Target, a Rieske domain-containing protein: MSGRYRLTSVETVENEGTWLFTVRDERDEDVEVLLVPCEDDEGGAVEAWVNSCTHEAQPLYREGVGAAVREGAVVCPKHGSMFDTCSGYCDNGPAAETTLPSVEISVEDGQVYLTDGDVRFLRAGPSEDDDDDDGPSSTSHLRL

Starting nanobody: EVQLVESGGGLVQAGGSLRLSCVASGITIEELIMAWYRQPPGNERDWVATIVGEKTYYADSVKGRFTVSRDNAKNTLYLQMNSLEPEDTATYYCWDFDNQIWGQGTLVTVSS

Co-folded model of the target and the binder:
Amino acid sequence: MSGRYRLTSVETVENEGTWLFTVRDERDEDVEVLLVPCEDDEGGAVEAWVNSCTHEAQPLYREGVGAAVREGAVVCPKHGSMFDTCSGYCDNGPAAETTLPSVEISVEDGQVYLTDGDVRFLRAGPSEDDDDDDGPSSTSHLRL
Amino acid sequence: EVQLVESGGGLVQAGGSLRLSCVASGITIEELIMAWYRQPPGNERDWVATIVGEKTYYADSVKGRFTVSRDNAKNTLYLQMNSLEPEDTATYYCWDFDNQIWGQGTLVTVSS
Repeated sequence: MSGRYRLTSVETVENEGTWLFTVRDERDEDVEVLLVPCEDDEGGAVEAWVNSCTHEAQPLYREGVGAAVREGAVVCPKHGSMFDTCSGYCDNGPAAETTLPSVEISVEDGQVYLTDGDVRFLRAGPSEDDDDDDGPSSTSHLRL
Repeated sequence: EVQLVESGGGLVQAGGSLRLSCVASGITIEELIMAWYRQPPGNERDWVATIVGEKTYYADSVKGRFTVSRDNAKNTLYLQMNSLEPEDTATYYCWDFDNQIWGQGTLVTVSS
């Protein structure tokens, strides 16, 4: 069934390490979503996670630098919580026992598609609504 | 025992520069997630910067002015602080995320 949007290729995500895009959710808010390679042979080749640490909404991906990945986990730079790239689950730090929100994607023939009916694709790259440096969603992180 | 010892704090004029050091003992910092925090007088401890591998992350208030780095041969974490403002006055702490250890802090005072 149509209603999918081609985002990028698996090869691009693997080569760049992380790949960011922006969607608009049901609340008419811009949300940054991060594609990461999943190294789990049992999972998909790529997973999609909301670019916001579950503790204090700190962005995980930063423009010009990308997201920090260590041993199959995305690291929140503020307090060091680590979110598994394949499951989004965090078992350490202030975000422990939480899971990153995601959007639905599919991988077909080496291509990554946005398939989530609850969001609308806006652009590759960061949100333009918040002109702070790393370009986060409308939720502010300036209250560190 | 694992210890982190900060040094390099002091009094500096606004617009000046200062480099803080955090010497680690009892651990090798090369593979660790390390950070700098600061506690302004009468306030809570605030995040400043984090280094993960070769990637560096900064609080918005210091971005472009501060640089975190490490020297693995000296087992030392650094914070280079440029264009200092009175609002940067605080006790600066080194933090080891992996072992959950704070240093003792080094005071930075920025005068106008």

The site on the target consists of strand residues A68, R70, V75 and G80 and loop residues L60, R62, V65, G66, A67, P77, K78 and H79. The nanobody reaches it with all three CDRs and with framework residues Y37 and W47. Numbering is sequential along each chain, not by an antibody scheme.

Nothing here is measured in a lab: the structures are predicted, and each effect is judged by computation. Every trial mutates the best design so far, the parent sequence, and is compared with it.

## Trial 1: K55F, Y57F, D98E

This combination is predicted to be damaging. In the parent sequence, CDR2's K55 hydrogen-bonds to the backbone of target V65 and A67, Y57 does so with target G66 and A68, and CDR3's D98 forms a salt bridge with target R70. Phenylalanine side chains cannot make those hydrogen bonds, and glutamate carries its charge one carbon further out. The variant has no reliable pose, and the cause cannot be assigned to one mutation.

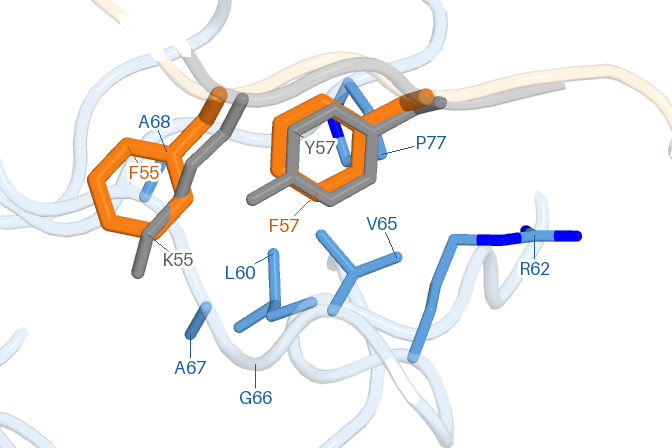
Y57F and K55F near target V65 to A68, with old side chains gray, new ones orange and target residues blue. Only one of the repeated predictions is pictured each time, with dashes for its possible hydrogen bonds; only those that persist from model to model count as bonds in the text.

## Trial 2: I33V, Y57L, D98Y

These three are predicted to be strongly damaging, leaving the binding mode uncertain. Valine shortens the CDR1 side chain resting on target R70 and V75. Leucine replaces a ring that covers target R62, V65, A68 and P77, and tyrosine removes the charge paired with R70. Any of these could contribute.

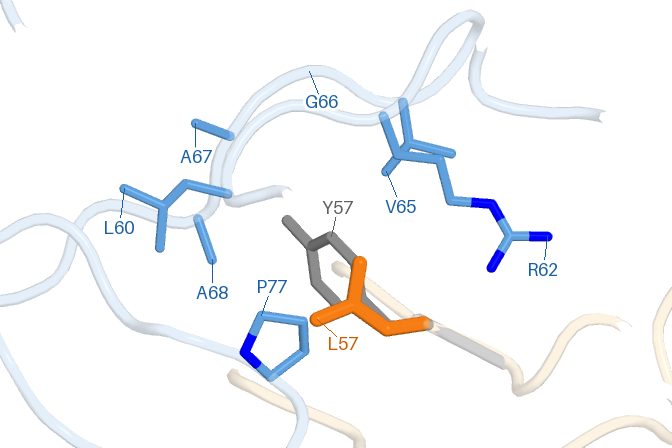
Y57L, laid onto the parent pose, near target R62, V65, A68 and P77.

## Trial 3: T50D

On its own, T50D is predicted to be severely damaging. T50 in CDR2 lies against target P77 and hydrogen-bonds to its backbone. The variant cannot be placed confidently, but a likely problem is that aspartate brings a charge against the proline ring and cannot donate a hydrogen bond.

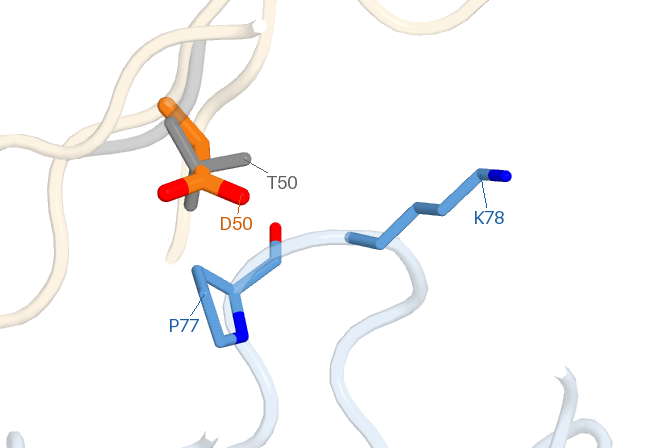
T50D, laid onto the parent pose, beside target P77 and K78.

## Trial 4: K55V, F97Y, D98E

The prediction for this set is heavily damaging. Valine lacks the amine K55 offers the target backbone, tyrosine adds a hydroxyl to the CDR3 ring lying on target K78, H79 and G80, and glutamate lengthens the partner of target R70. No dependable pose emerges to separate these effects.

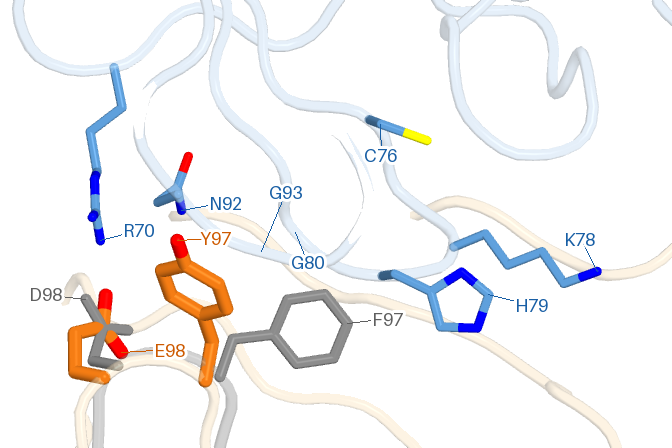
F97Y and D98E, laid onto the parent pose, near target R70 and K78 to G80.

## Trial 5: V52I

V52I is predicted to be advantageous and joins the parent sequence. Valine at this CDR2 position touches only target A68, whereas isoleucine also reaches V75 and P77. The extra carbon appears to fill space among three nonpolar side chains while keeping valine's branching near the backbone. Nearby, the binder's K55 gains contact with target A68.

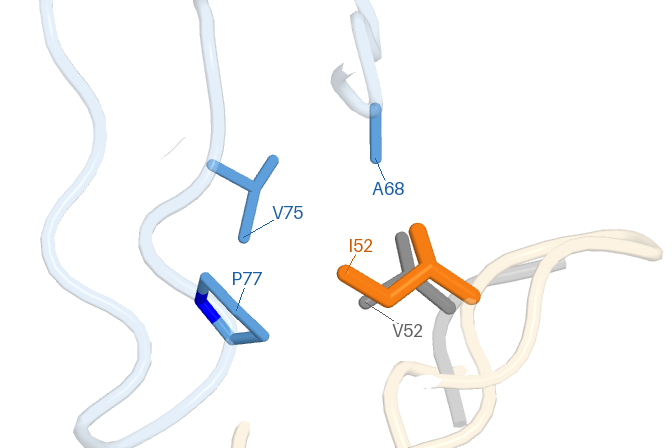
V52I among target A68, V75 and P77.

## Trial 6: D98L

Introducing D98L is predicted to be very damaging, and no convincing pose remains. Leucine is roughly aspartate's shape but has no charge, so it cannot form the salt bridge with target R70. As the only mutation here, it suggests that the interface depends on that pairing.

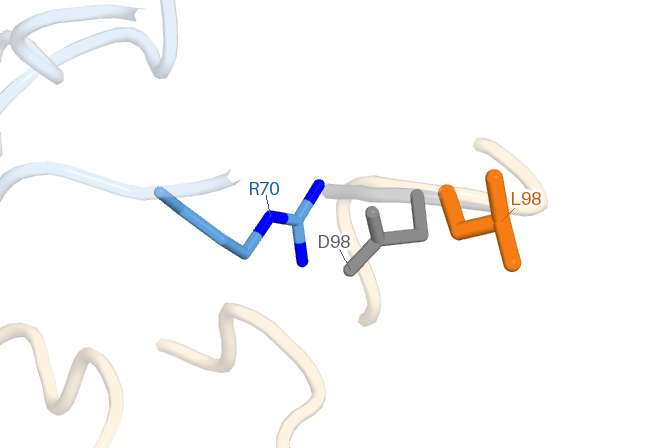
D98L, laid onto the parent pose, facing target R70.

## Trial 7: E31P, I52L, F97Y

Together these are predicted to be strongly damaging. E31 in CDR1 hydrogen-bonds to target R70 through its backbone, which proline would constrain and strip of its NH. Leucine moves the branch point of the side chain fitted against target A68, V75 and P77, and tyrosine again enlarges the ring near target H79. Without a trustworthy pose, all three remain suspects.

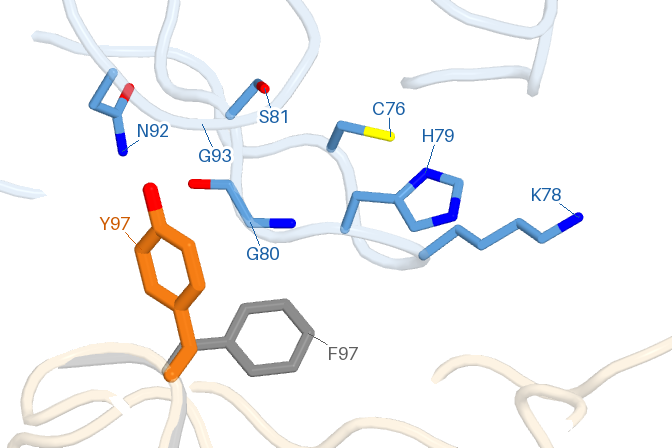
F97Y, laid onto the parent pose, near target K78, H79 and G80.

## Trial 8: D98S

D98S is predicted to be severely damaging, with the placement again unresolved. Serine is polar, but it is shorter than aspartate and neutral. Taken with D98L, this implies that target R70 needs a negative partner, and that a hydroxyl is not enough.

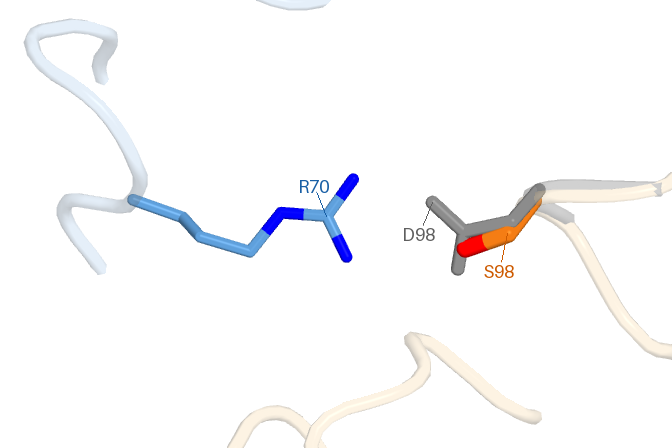
D98S, laid onto the parent pose, facing target R70.

## Trial 9: E31N, T56I, Y57F

This trio is predicted to be advantageous, and all three mutations are carried forward. N31 keeps the backbone hydrogen bond to target R70, and CDR2 position 56 only grazes target V65 with either side chain. F57 gives up tyrosine's hydrogen bonds to target G66 and A68, but keeps its packing and adds target A67. The credit cannot be divided, though the hydroxyl is evidently dispensable in this setting.

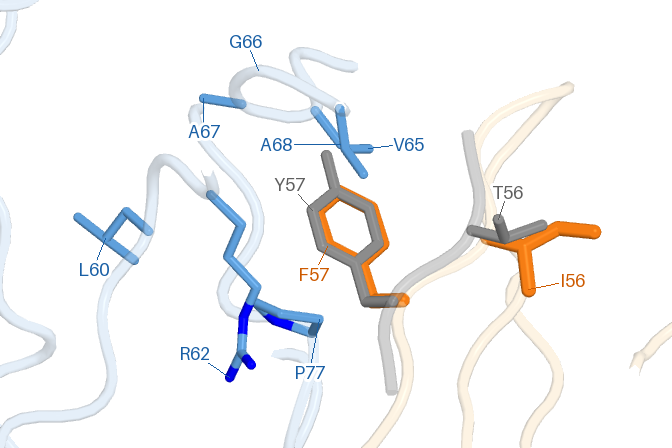
Y57F and T56I near target R62, V65 to A68 and P77.

## Trial 10: Y58R

Y58R is predicted to be tolerated, with essentially no change, so the parent sequence stays. Y58 in CDR2 hydrogen-bonds to target R62 through its backbone, while arginine makes only marginal contact there. That bond seems to contribute little.

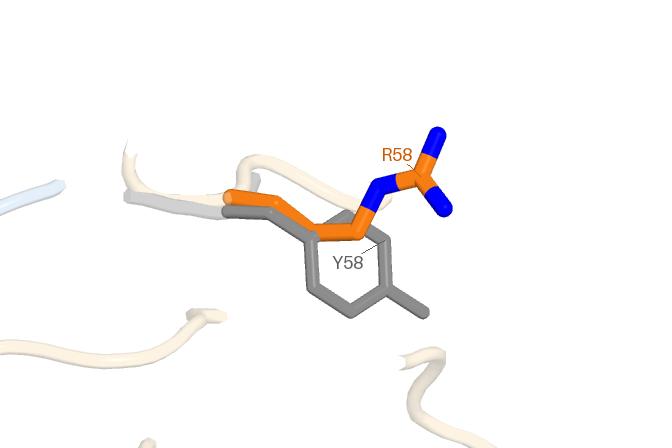
Y58R, with no target residue close enough to be drawn.

## Trial 11: K55I, F57Y, F97L

These mutations are predicted to be heavily damaging. Y57 regains its hydrogen bonds but loses contact with target A67. I55 touches only target V65, forfeiting lysine's two hydrogen bonds and its packing on A67 and A68. L97 keeps target G80 but loses H79, and the binder's W47 comes away from target R62. Tyrosine has served at 57 before, so the changes at 55 and 97 are the likelier causes.

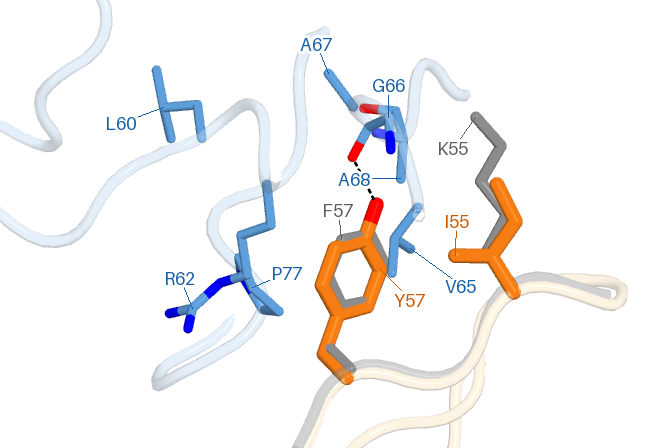
F57Y and K55I near target R62 and V65 to A68.

## Trial 12: D98L

Repeated on the updated parent sequence, D98L is again predicted to be very damaging and yields no credible pose. The mutations gained in trial 9 apparently cannot make up for losing the salt bridge to target R70.

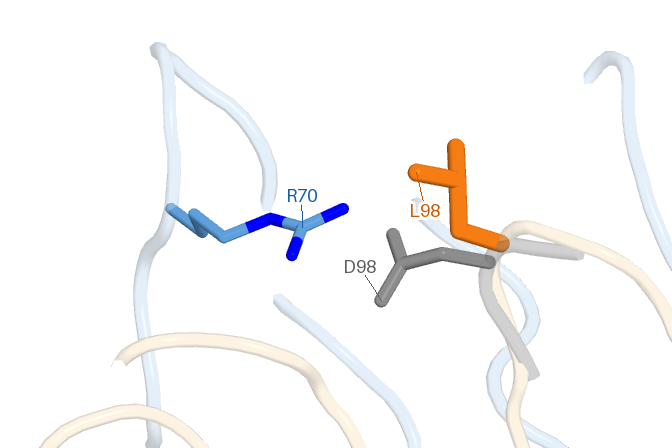
D98L, laid onto the updated parent pose, facing target R70.

## Trial 13: L32E, Y58R, F97I

The three are predicted to be advantageous and enter the parent sequence. CDR1 position 32 has no consistent target contact before or after, and R58 again trades the backbone bond to target R62 for a glancing touch. I97 holds target H79 but lets go of G80, the reverse of leucine, hinting that H79 matters more. Y58R alone was neutral, which points toward the other two, but the contacts do not explain the gain.

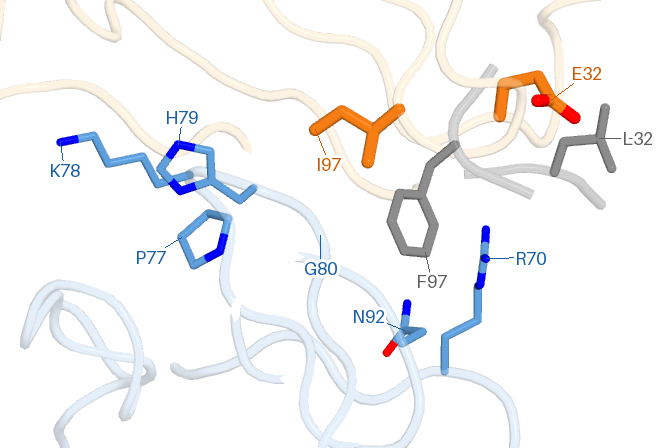
F97I and L32E, with target R70 and P77 to G80.

## Trial 14: T50S, I52E, I97S

This set is predicted to be strongly damaging, and its pose is uncertain. S50 keeps a hydroxyl but loses threonine's methyl beside target P77. E52 brings a charge to the nonpolar patch of target A68, V75 and P77, and S97 offers little to pack against target H79. The shared loss of nonpolar surface is a plausible cause.

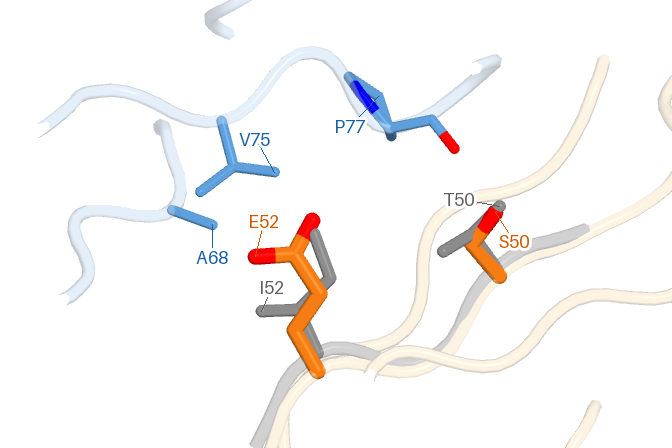
I52E and T50S, laid onto the parent pose, near target A68, V75 and P77.

## Trial 15: I52Q, R58W, D98R

Combined, these are predicted to be severely damaging, with no settled binding mode. Glutamine puts a polar amide where I52 meets the nonpolar patch, and tryptophan adds bulk at the edge of the interface. R98 replaces the salt bridge with a positive charge facing target R70. Given the earlier single mutations at 98, that could be enough by itself.

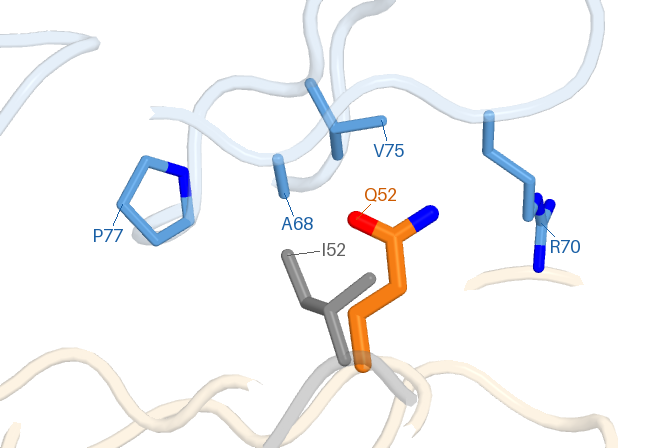
I52Q, laid onto the parent pose, near target A68, R70, V75 and P77.

## Trial 16: T50V

T50V is predicted to be very damaging, and the variant cannot be positioned reliably. Valine matches threonine's shape but has a methyl in place of the hydroxyl. Along with T50D, this suggests that the hydrogen bond to the backbone of target P77 is needed and packing alone will not do.

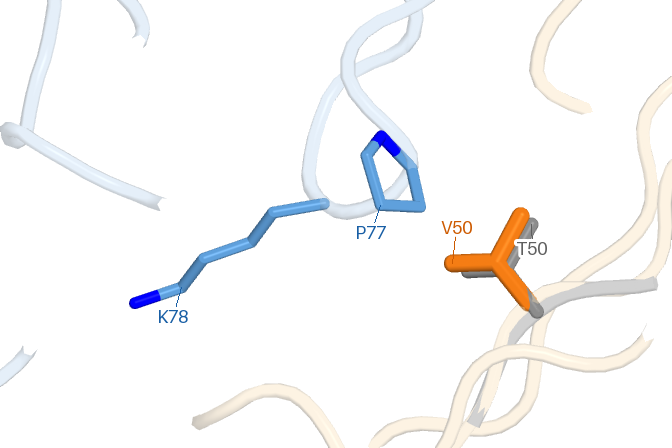
T50V, laid onto the parent pose, beside target P77 and K78.

## Trial 17: N31Y, T50A, I52P

The prediction here is heavily damaging, without a usable pose. Tyrosine adds bulk where N31's backbone meets target R70, and proline shortens the side chain at 52 and may distort CDR2. Alanine removes the hydroxyl at 50, which fits the T50V result, although its share is not isolated.

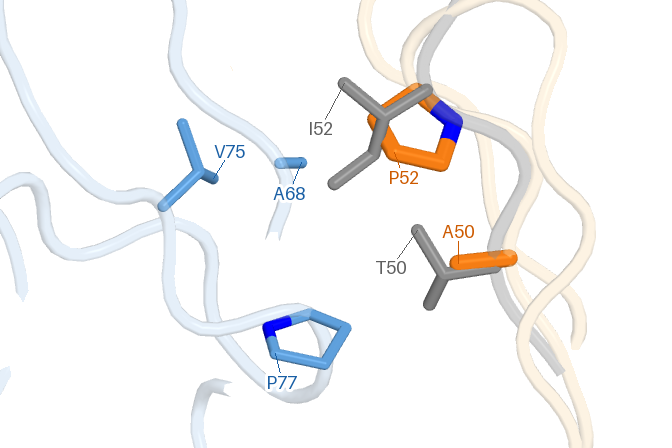
I52P and T50A, laid onto the parent pose, near target A68, V75 and P77.

## Trial 18: I29V, K55V, I97Y

These changes are predicted to be strongly damaging, and the pose is unreliable. I29 in CDR1 has no lasting target contact. Valine again removes K55's hydrogen bonds to target V65 and A67, and tyrosine puts a larger, more polar group beside target H79. Both appeared in earlier damaging sets, but neither is tested alone.

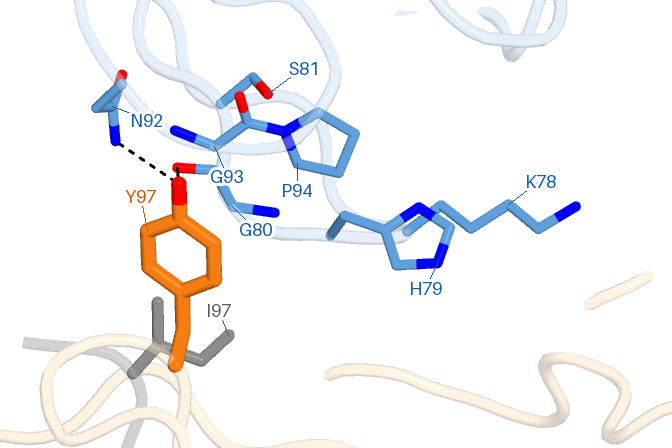
I97Y near target K78, H79 and G80.

## What the target wants

The best design comes from trial 13 and carries E31N, L32E, V52I, T56I, Y57F, Y58R and F97I. It is predicted to be far better than the starting nanobody, with moderate confidence in the modelled interface.

Final sequence: EVQLVESGGGLVQAGGSLRLSCVASGITIENEIMAWYRQPPGNERDWVATIIGEKIFRADSVKGRFTVSRDNAKNTLYLQMNSLEPEDTATYYCWDIDNQIWGQGTLVTVSS

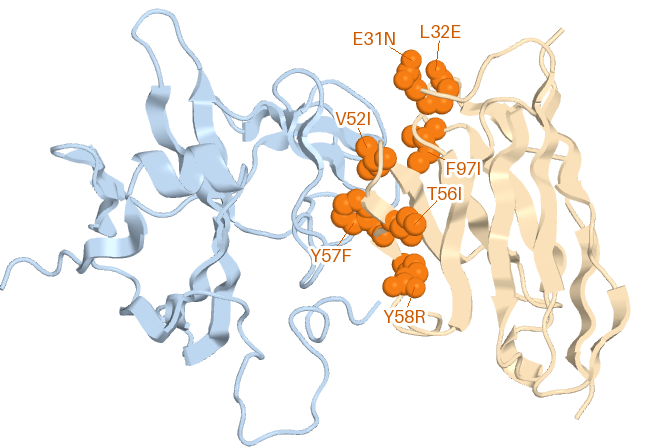
The final complex, with the target pale blue, the binder pale orange and side chains that differ from the start as orange spheres.

The predictions favor keeping two polar anchors on the binder: D98 for the salt bridge to target R70, and T50 for the hydrogen bond to the backbone of target P77. Single mutations support both. They also favor K55, whose amine reaches the backbone of target V65 and A67, though it is only ever replaced in combination.

Around those anchors, the predictions favor fitted nonpolar side chains. I52 against target A68, V75 and P77 is the one isolated gain. F57 covers target R62, V65, A67, A68 and P77, I33 lies on target R70 and V75, and I97 joins W95 on target H79. Framework residues Y37 and W47, never mutated, add hydrogen bonds to target K78 and H79 and packing on R62, P77 and K78, respectively. Binder positions 32, 56 and 58 make little contact and appear more permissive.

The clearest things to avoid are removing the negative charge at 98 and the hydroxyl at 50. On weaker evidence from combined mutations, the predictions also disfavor polar residues or proline at 52, hydrophobic replacements at 55, and tyrosine at 97.